Designing a minibinder against a LuxR family regulator from Pragia fontium

How does a small helical protein grip a surface where acids and bases lie among nonpolar side chains and exposed backbone? Polar groups that give up water at an interface need new partners, while nonpolar groups need a close fit. That is the problem posed by this site on a LuxR family regulatory protein from Pragia fontium. Every structure and outcome here is computed, and none comes from a binding experiment.

The target sequence is: MGCITWHSPQNASPPVSFTTSVVNSAMPQLIRPTTSKVFKNGAFDLLEKPVEAKILIDTIHNALALSEHRAQYQQKNQTLRTKFSRLTVREKQILHLVLAGYTNKMTGDKLYLALRTVEIHRHNMMKKMDSDSPVQLAQQLSRYPEFNELFLIP

The 94-residue starting binder is: DEDEELDENLNDLIINFEEEMKDMSEEEIEDLAEELGEAKEILAGLKRYKKMFKKGMSKGEKKAAKDFISPARKLYIKIIEKRRARKARKAAQQ

Predicted structure:
């Protein structure tokens, strides 16, 4: 059951800002030392040190949030890979030039394609990528390093 | 896949030759007479391969069609570059 989706305010320790602020203020020279220490010592330290129990709870919440972020990142990445895999060789060439800012005329000149052909391939590419504009397409692809080669100057 | 790429290349080249030959001046036609004769033969060949593709091609027929793409593309590029050079010369004279 997705307890992460049910991260209600009740899962937070008592006023979260107080607990977090006190810990960070009390140990300025040790940036997050307690997260490493808490993981080493397990549950036994929590019973004897109430301040460290709150640090452990905050550490667990941060780890769950990070895990959810990683899962969403991977899901979006997989969706984009699937769309990209549906492109023909020509459509991938068009995509590269679109991201480089080429007009349809410039694309036809570079690829030795009639303007009408460029328009057709670009339309089909944008449809397969499910994108409304070159800017939106660039934003989607730039989030994932595996597509970085598409942004290199042709 | 290889079949999709072949179909795409045949379609692109057919459109390339048709669109390029569509609006040539009499001067360009005369200047490119030899190339245009070759282009008509190549266009006819491309259209024959496209018809064969629609009917289904054997592996040997697919190889023949793929081998036809490179010289067809080379002729198209030759025509384009000659036309671009002509346009550049006329623009420089103005």
């Amino acid at each position: 059951m997705g307890c992460i989706t049910w991260h209600s305010p009740q899962n937070a320790s008592p006023p979260v800002s107080f607990t977090t602020s006190v810990v960070n203020s009390a140990m300025p020279q040790l940036i997050r030392p307690t997260t490493s220490k808490v993981f080493k010592n397990g549950a036994f330290d929590l019973l004897e040190k109430p301040v460290e129990a709150k640090i452990l709870i905050d550490t667990i919440h941060n780890a769950l949030a990070l895990s959810e972020h990683r899962a969403q990142y991977q899901q979006k990445n997989q969706t984009l890979r699937t769309k990209f895999s549906r492109l023909t060789v020509r459509e991938k060439q068009i995509l590269h030039l679109v991201l480089a800012g080429y007009t349809n005329k410039m694309t036809g000149d570079k690829l030795y394609l009639a303007l009408r052909t460029v328009e057709i391939h670009r339309h089909n590419m944008m449809k397969k990528m499910d994108s409304d504009s070159p800017v939106q397409l660039a934003q989607q692809l730039s989030r994932y390093p595996e597509f970085n080669e598409l942004f290199l100057i042709p | 896949d290889e079949d999709e790429e072949l179909d795409e290349n045949l379609n692109d080249l057919i459109i390339n030759f048709e669109e390029e030959m569509k609006d040539m001046s009499e001067e360009e036609i005369e200047d490119l007479a030899e190339e245009l004769g070759e282009a008509k033969e190549i266009l006819a060949g491309l259209k024959r391969y496209k018809k064969m593709f629609k009917k289904g091609m054997s592996k040997g027929e697919k190889k023949a069609a793929k081998d036809f793409i490179s010289p067809a593309r080379k002729l198209y590029i030759k025509i384009i570059e000659k036309r671009r050079a002509r346009k550049a010369r006329k623009a420089a004279q103005q």

In the starting model, the binder's first helix lies along target residues Thr88, Arg90, Thr117 and His121 and reaches the loop formed by Tyr112, Leu113 and Ala114. Its third helix gathers around the target's Tyr112. Each variant is made from, and compared with, the best design so far, called the parent.

What happens if binder Asp12 is changed to Tyr? This first-helix aspartate forms a salt bridge with target Arg90, hydrogen bonds to His121, and rests against Leu113, Thr117 and His121. The variant ranks far worse, and no reliable bound arrangement emerges. Tyrosine removes the negative charge and adds a bulky ring, either of which could upset this closely surrounded position.

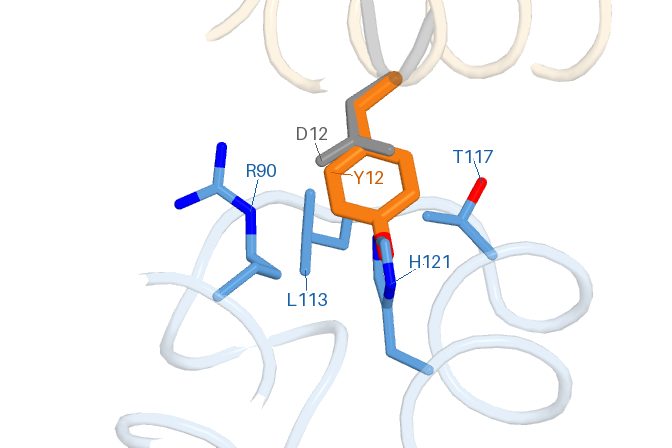
Binder Asp12 to Tyr is overlaid on the parent's pose, with the old side chain in gray, the new one in orange, and target Arg90, Leu113, Thr117 and His121 in blue. Here and below, any dashes link polar atoms that lie close in one sampled model; the text counts only contacts that most of the models share.

How does binder Asn16 to Glu fare? A turn further along the helix, the asparagine hydrogen bonds to the target backbone at Tyr112 and Ala114. The result is a far poorer predicted binder whose placement is uncertain. An amide can both donate and accept hydrogen bonds, whereas the longer, charged glutamate can only accept, which may leave it mismatched with the loop.

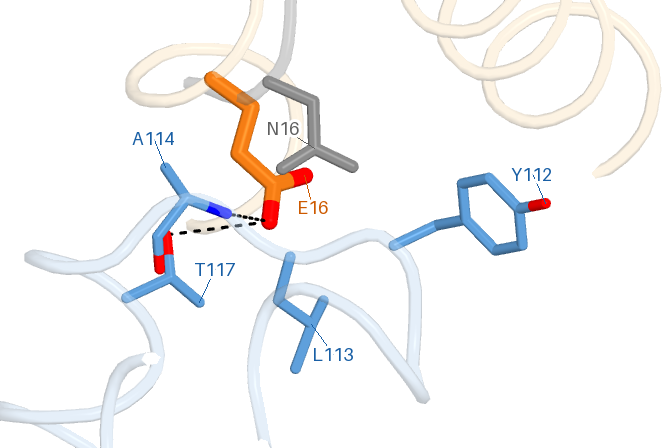
Binder Asn16 to Glu is shown with target Tyr112, Leu113, Ala114 and Thr117.

What about binder Arg73 to Trp, in the third helix? The arginine sits near another positive charge, target Arg90. This variant ranks better and becomes the parent. Trp73 lies against target Leu113, so the gain plausibly comes from trading repulsion for nonpolar contact. Elsewhere, binder Ile15 now touches target Arg116, binder Asn16 hydrogen bonds to Thr117 and binder Glu81 leans on Tyr112, while binder Asn9 loses its hydrogen bond to Arg90.

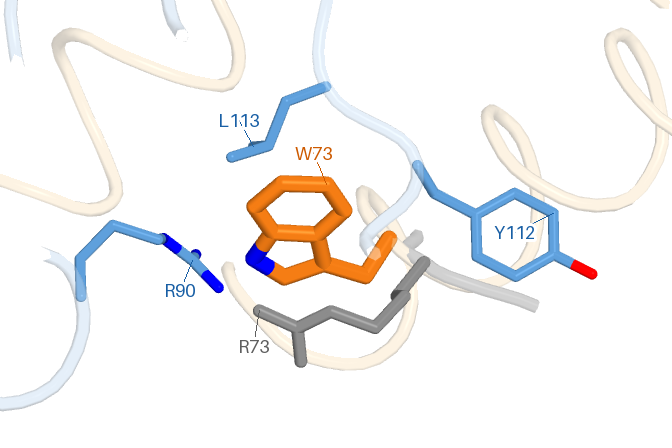
Binder Arg73 to Trp is shown with target Arg90, Tyr112 and Leu113.

What follows from reversing two binder charges, Glu4 to Arg and Arg84 to Asp? Glu4, early in the first helix, touches target Thr88. Arg84, in the third, forms a salt bridge with target Asp109, hydrogen bonds to its backbone and rests on Tyr112. The pair ranks far worse, with no dependable model of the complex. Asp84 might be repelled by target Asp109, but the effects of the two edits cannot be separated here.

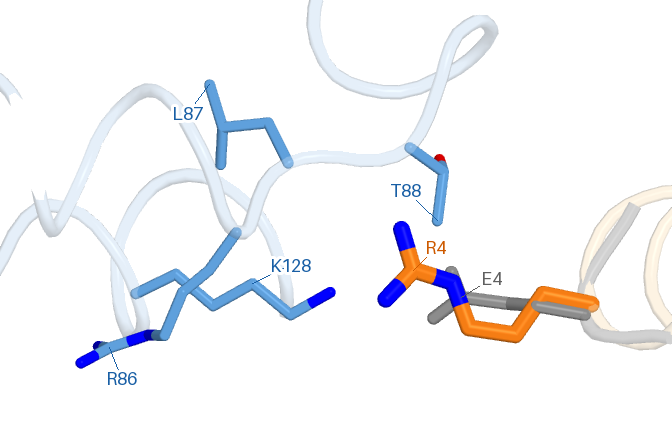
Binder Glu4 to Arg is shown with target Arg86, Leu87, Thr88 and Lys128.

How do binder Ile15 to Thr and Ile77 to Met perform together? Ile15 meets target Arg116 from the first helix, and Ile77 meets target Tyr112 from the third. The variant ranks worse. Both new residues keep those partners, and Thr15 also reaches target Thr117, but binder Glu19 loses its salt bridge to Arg116 and binder Tyr76 leaves Tyr112. Those neighboring losses may explain the decline, though neither edit can be singled out.

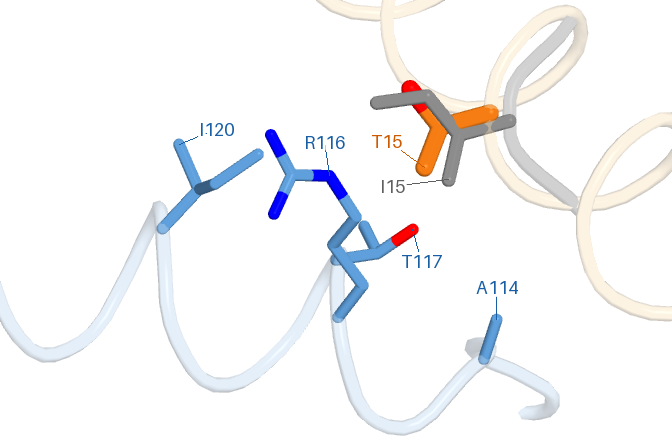
Binder Ile15 to Thr is shown with target Ala114, Arg116, Thr117 and Ile120.

What if the edit is binder Asp12 to Ala? The parent's aspartate still pairs with target Arg90 and His121, beside Leu113 and Thr117. Alanine makes a far poorer predicted binder that cannot be placed with any certainty. Since a methyl group is unlikely to crowd the site, losing the polar interactions seems enough to do the damage.

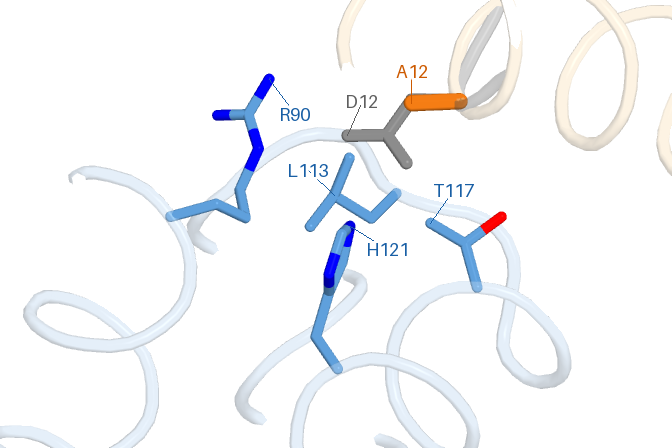
Binder Asp12 to Ala is overlaid on the parent's pose beside target Arg90, Leu113, Thr117 and His121.

Where does binder Glu19 to Arg lead? This first-helix glutamate touches target Ala114 and forms a salt bridge with Arg116. The variant ranks far worse, and its position on the target is unresolved. The likely reason is that an attraction to Arg116 gives way to repulsion between arginines.

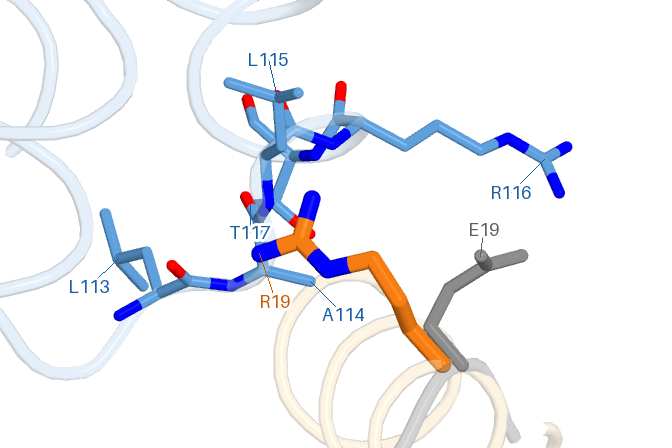
Binder Glu19 to Arg is overlaid on the parent's pose near target Ala114, Arg116 and their neighbors.

What does binder Arg84 to Val do? The arginine holds both the side chain and backbone of target Asp109 and lies along Tyr112. This edit also ranks far worse, leaving no convincing bound structure. Valine is short and its side chain cannot donate a hydrogen bond, so it probably cannot maintain the link to Asp109.

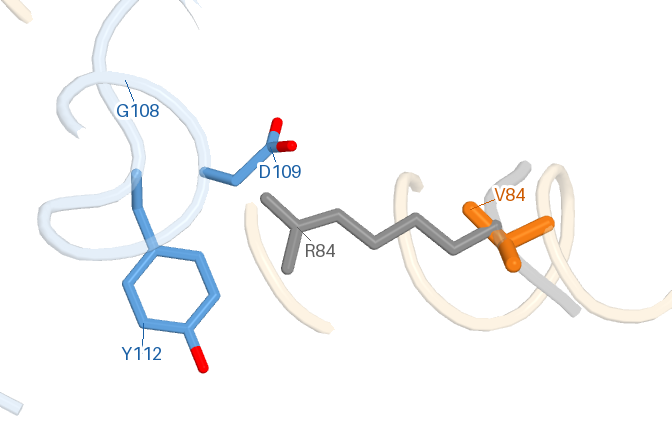
Binder Arg84 to Val is shown with target Gly108, Asp109 and Tyr112.

How does the design respond to binder Asn9 to Pro? In the parent, this first-helix asparagine only grazes target Arg90. The variant is a poorer predicted binder. Pro9 makes no lasting contact with the target, and binder Glu8 is no longer close to the like charge of target Glu91. Proline lacks the backbone NH that a helix uses for hydrogen bonding, so local distortion may outweigh that relief.

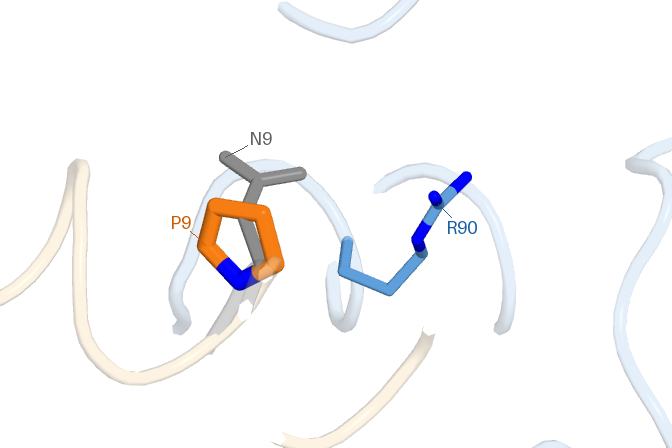
Binder Asn9 to Pro is shown with target Arg90.

What comes of binder Ile77 to Trp? The isoleucine sits against target Tyr112. The variant ranks far worse. Trp77 still touches the tyrosine, but binder Asp12 and Asn16 both lose contact with target Leu113, and Asn16 loses its hydrogen bond to the Tyr112 backbone. The large ring may wedge the target loop away from the first helix.

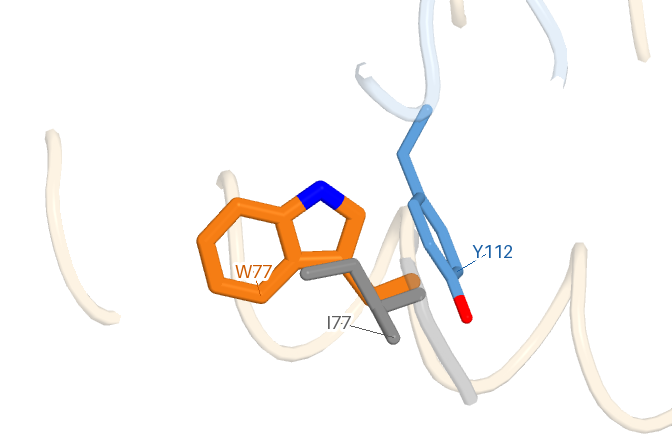
Binder Ile77 to Trp is shown with target Tyr112.

And binder Asn16 to Asp? The parent's asparagine bonds to target Thr117 and the backbone of Tyr112 and Ala114, while touching Leu113. The result is a far poorer predicted binder, without a trustworthy placement. Aspartate is nearly the same size as asparagine, so length alone is unlikely to explain the earlier glutamate result. Both acids point to a need for the amide's donor group, or an intolerance of negative charge here.

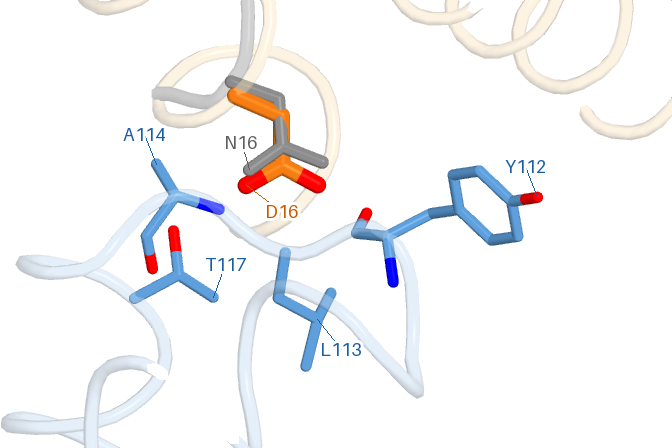
Binder Asn16 to Asp is overlaid on the parent's pose beside target Tyr112, Leu113, Ala114 and Thr117.

What is the effect of binder Lys78 to Asn? This third-helix lysine has no regular partner on the target. The variant ranks about the same, and the parent is retained. Asn78 finds no partner either, consistent with a position outside the interface.

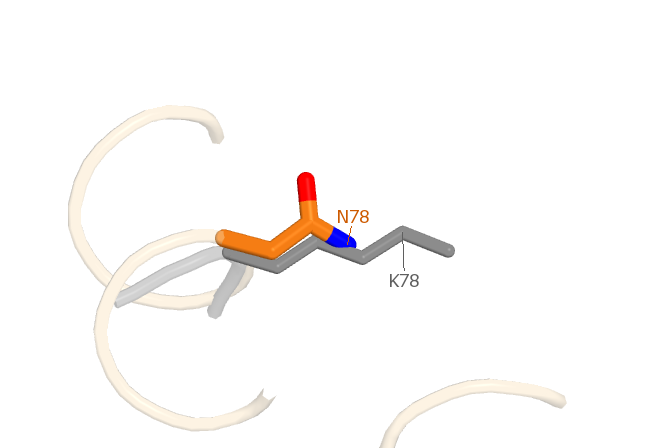
Binder Lys78 to Asn is shown, with no target residue near enough to draw.

What happens when binder Glu38 to Lys accompanies Ile80 to Val? Glu38, in the second helix, makes no sustained target contact, while Ile80, in the third, touches target Tyr112. The variant is a better predicted binder, and both edits pass into the new parent. Lys38 stays clear of the target and Val80 still touches Tyr112, so the contacts explain neither the gain nor which edit supplies it.

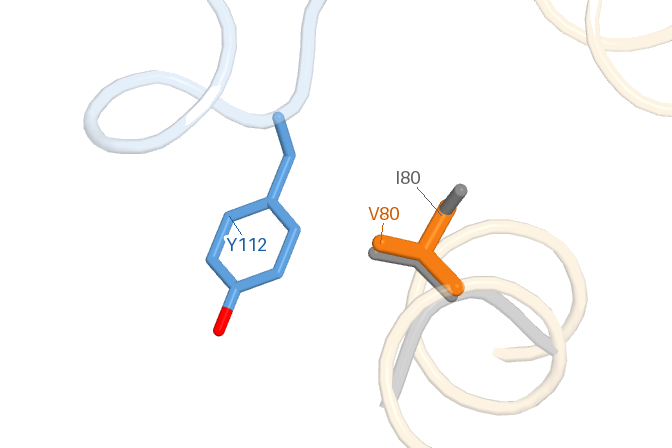
Binder Ile80 to Val is shown with target Tyr112.

How do binder Glu19 to Met and Arg84 to Gln fare as a pair? In this parent, Glu19 rests against target Ala114, and Arg84 engages Asp109 and Tyr112. The variant ranks far worse. Neither new side chain keeps hold of the target, and packing is also lost between binder Ile15 and target Arg116 and between binder Glu81 and target Tyr112. Both helices appear to loosen, though each edit's share is unknown.

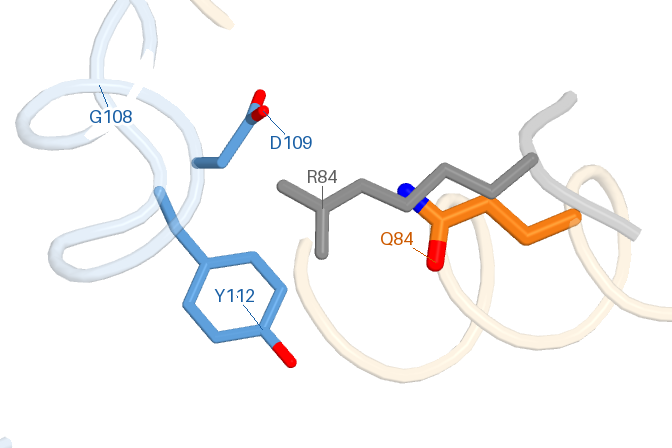
Binder Arg84 to Gln is shown with target Gly108, Asp109 and Tyr112.

What about binder Glu8 to Gln? This first-helix glutamate hydrogen bonds to target Thr88, lies against Thr88, Arg90 and His121, and sits near the negative Glu91. The variant ranks better and takes over as parent. Gln8 keeps the Thr88 and His121 contacts, leaves Arg90 and hydrogen bonds to Glu91, so the amide probably helps by turning a repulsion into a bond. Binder Glu5 also gains contact with target Thr88 and the Val89 backbone. In exchange, binder Glu4 comes near Glu91, and binder Asn16, Glu19 and Arg84 give up some packing.

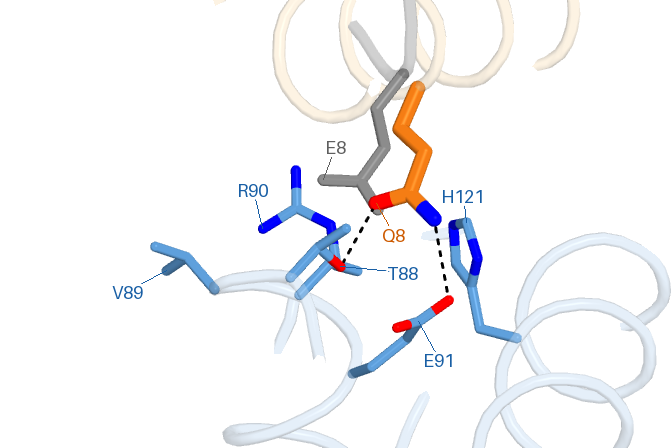
Binder Glu8 to Gln is shown with target Thr88, Val89, Arg90, Glu91 and His121.

What does binder Arg84 to Phe bring? The arginine now hydrogen bonds to the backbone of target Asp109 and rests on Tyr112. Phenylalanine gives a far poorer predicted binder, with no well-defined complex. A ring could in principle lie against the tyrosine, but it cannot supply the hydrogen bond. Together with the other replacements, this suggests that arginine's combination of reach, charge and donor groups matters.

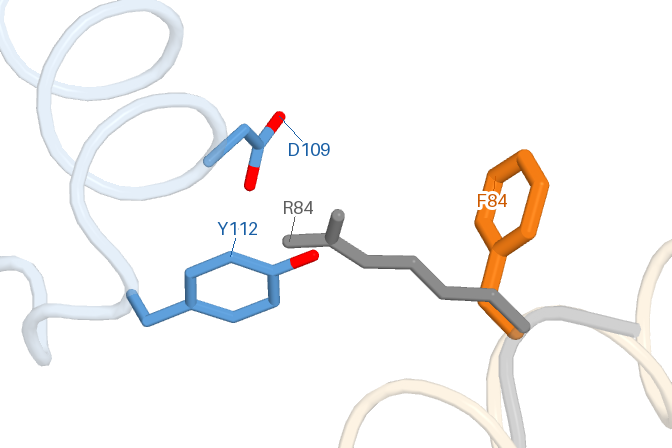
Binder Arg84 to Phe is shown with target Asp109 and Tyr112.

How does binder Asp12 to Ser compare with the parent? The aspartate retains its salt bridge to target Arg90, its hydrogen bond to His121 and its packing with Leu113, Thr117 and His121. The variant ranks worse. Ser12 keeps only the hydrogen bond. Binder Asn16 regains target Leu113 and Thr117, while binder Glu19 touches Ala114 but loses its salt bridge to Arg116. The surviving His121 bond may explain why serine costs less than alanine or tyrosine, although those edits had different parents.

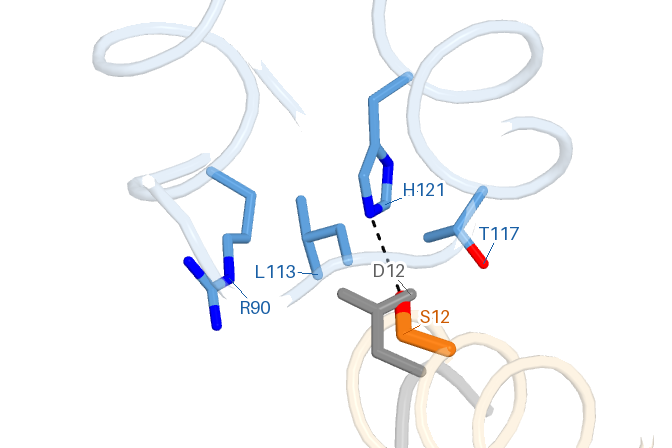
Binder Asp12 to Ser is shown with target Arg90, Leu113, Thr117 and His121.

The best design overall carries Glu8 to Gln, Glu38 to Lys, Arg73 to Trp and Ile80 to Val. It ranks far better than the start, and its interface is predicted with confidence.

Its sequence is: DEDEELDQNLNDLIINFEEEMKDMSEEEIEDLAEELGKAKEILAGLKRYKKMFKKGMSKGEKKAAKDFISPAWKLYIKIVEKRRARKARKAAQQ

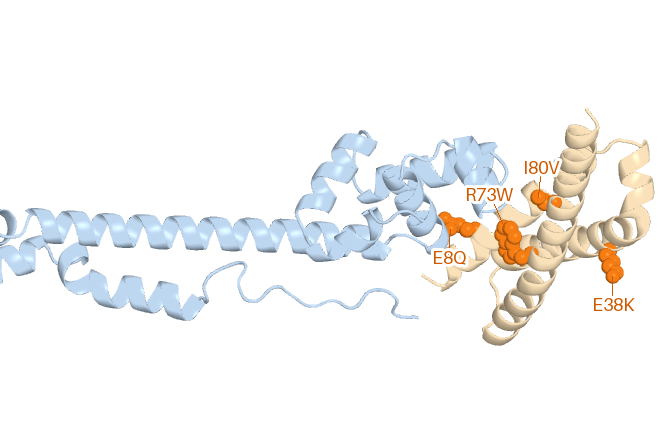
The whole final complex is shown with the target in pale blue, the binder in pale orange, and side chains that differ from the start as orange spheres.

What, then, does this target want from a binder? Along the first helix, the predictions favor closely matched polar groups: an aspartate at binder position 12 for target Arg90 and His121, an asparagine at 16 for the loop backbone, a glutamate at 19 for Arg116, and a neutral amide at 8 for Thr88 and Glu91. In the final model, binder Glu4 also pairs with target Lys128, Glu5 meets target Thr88 and Val89, and Ile15 rests on target Arg116, though no variant tests these alone.

Along the third helix, the predictions favor an arginine at 84 that reaches target Asp109, and moderately sized aliphatic residues at 77 and 80 that join binder Tyr76 and Glu81 around target Tyr112. Tryptophan is preferred to arginine at 73, but it is not among the final contacts, so removing the positive charge may be its main contribution. The predictions count against like charges facing target Arg90, Glu91 or Arg116, an acid at binder position 16, a bulky ring at 77, a proline at 9, and every tested replacement of Asp12 or Arg84.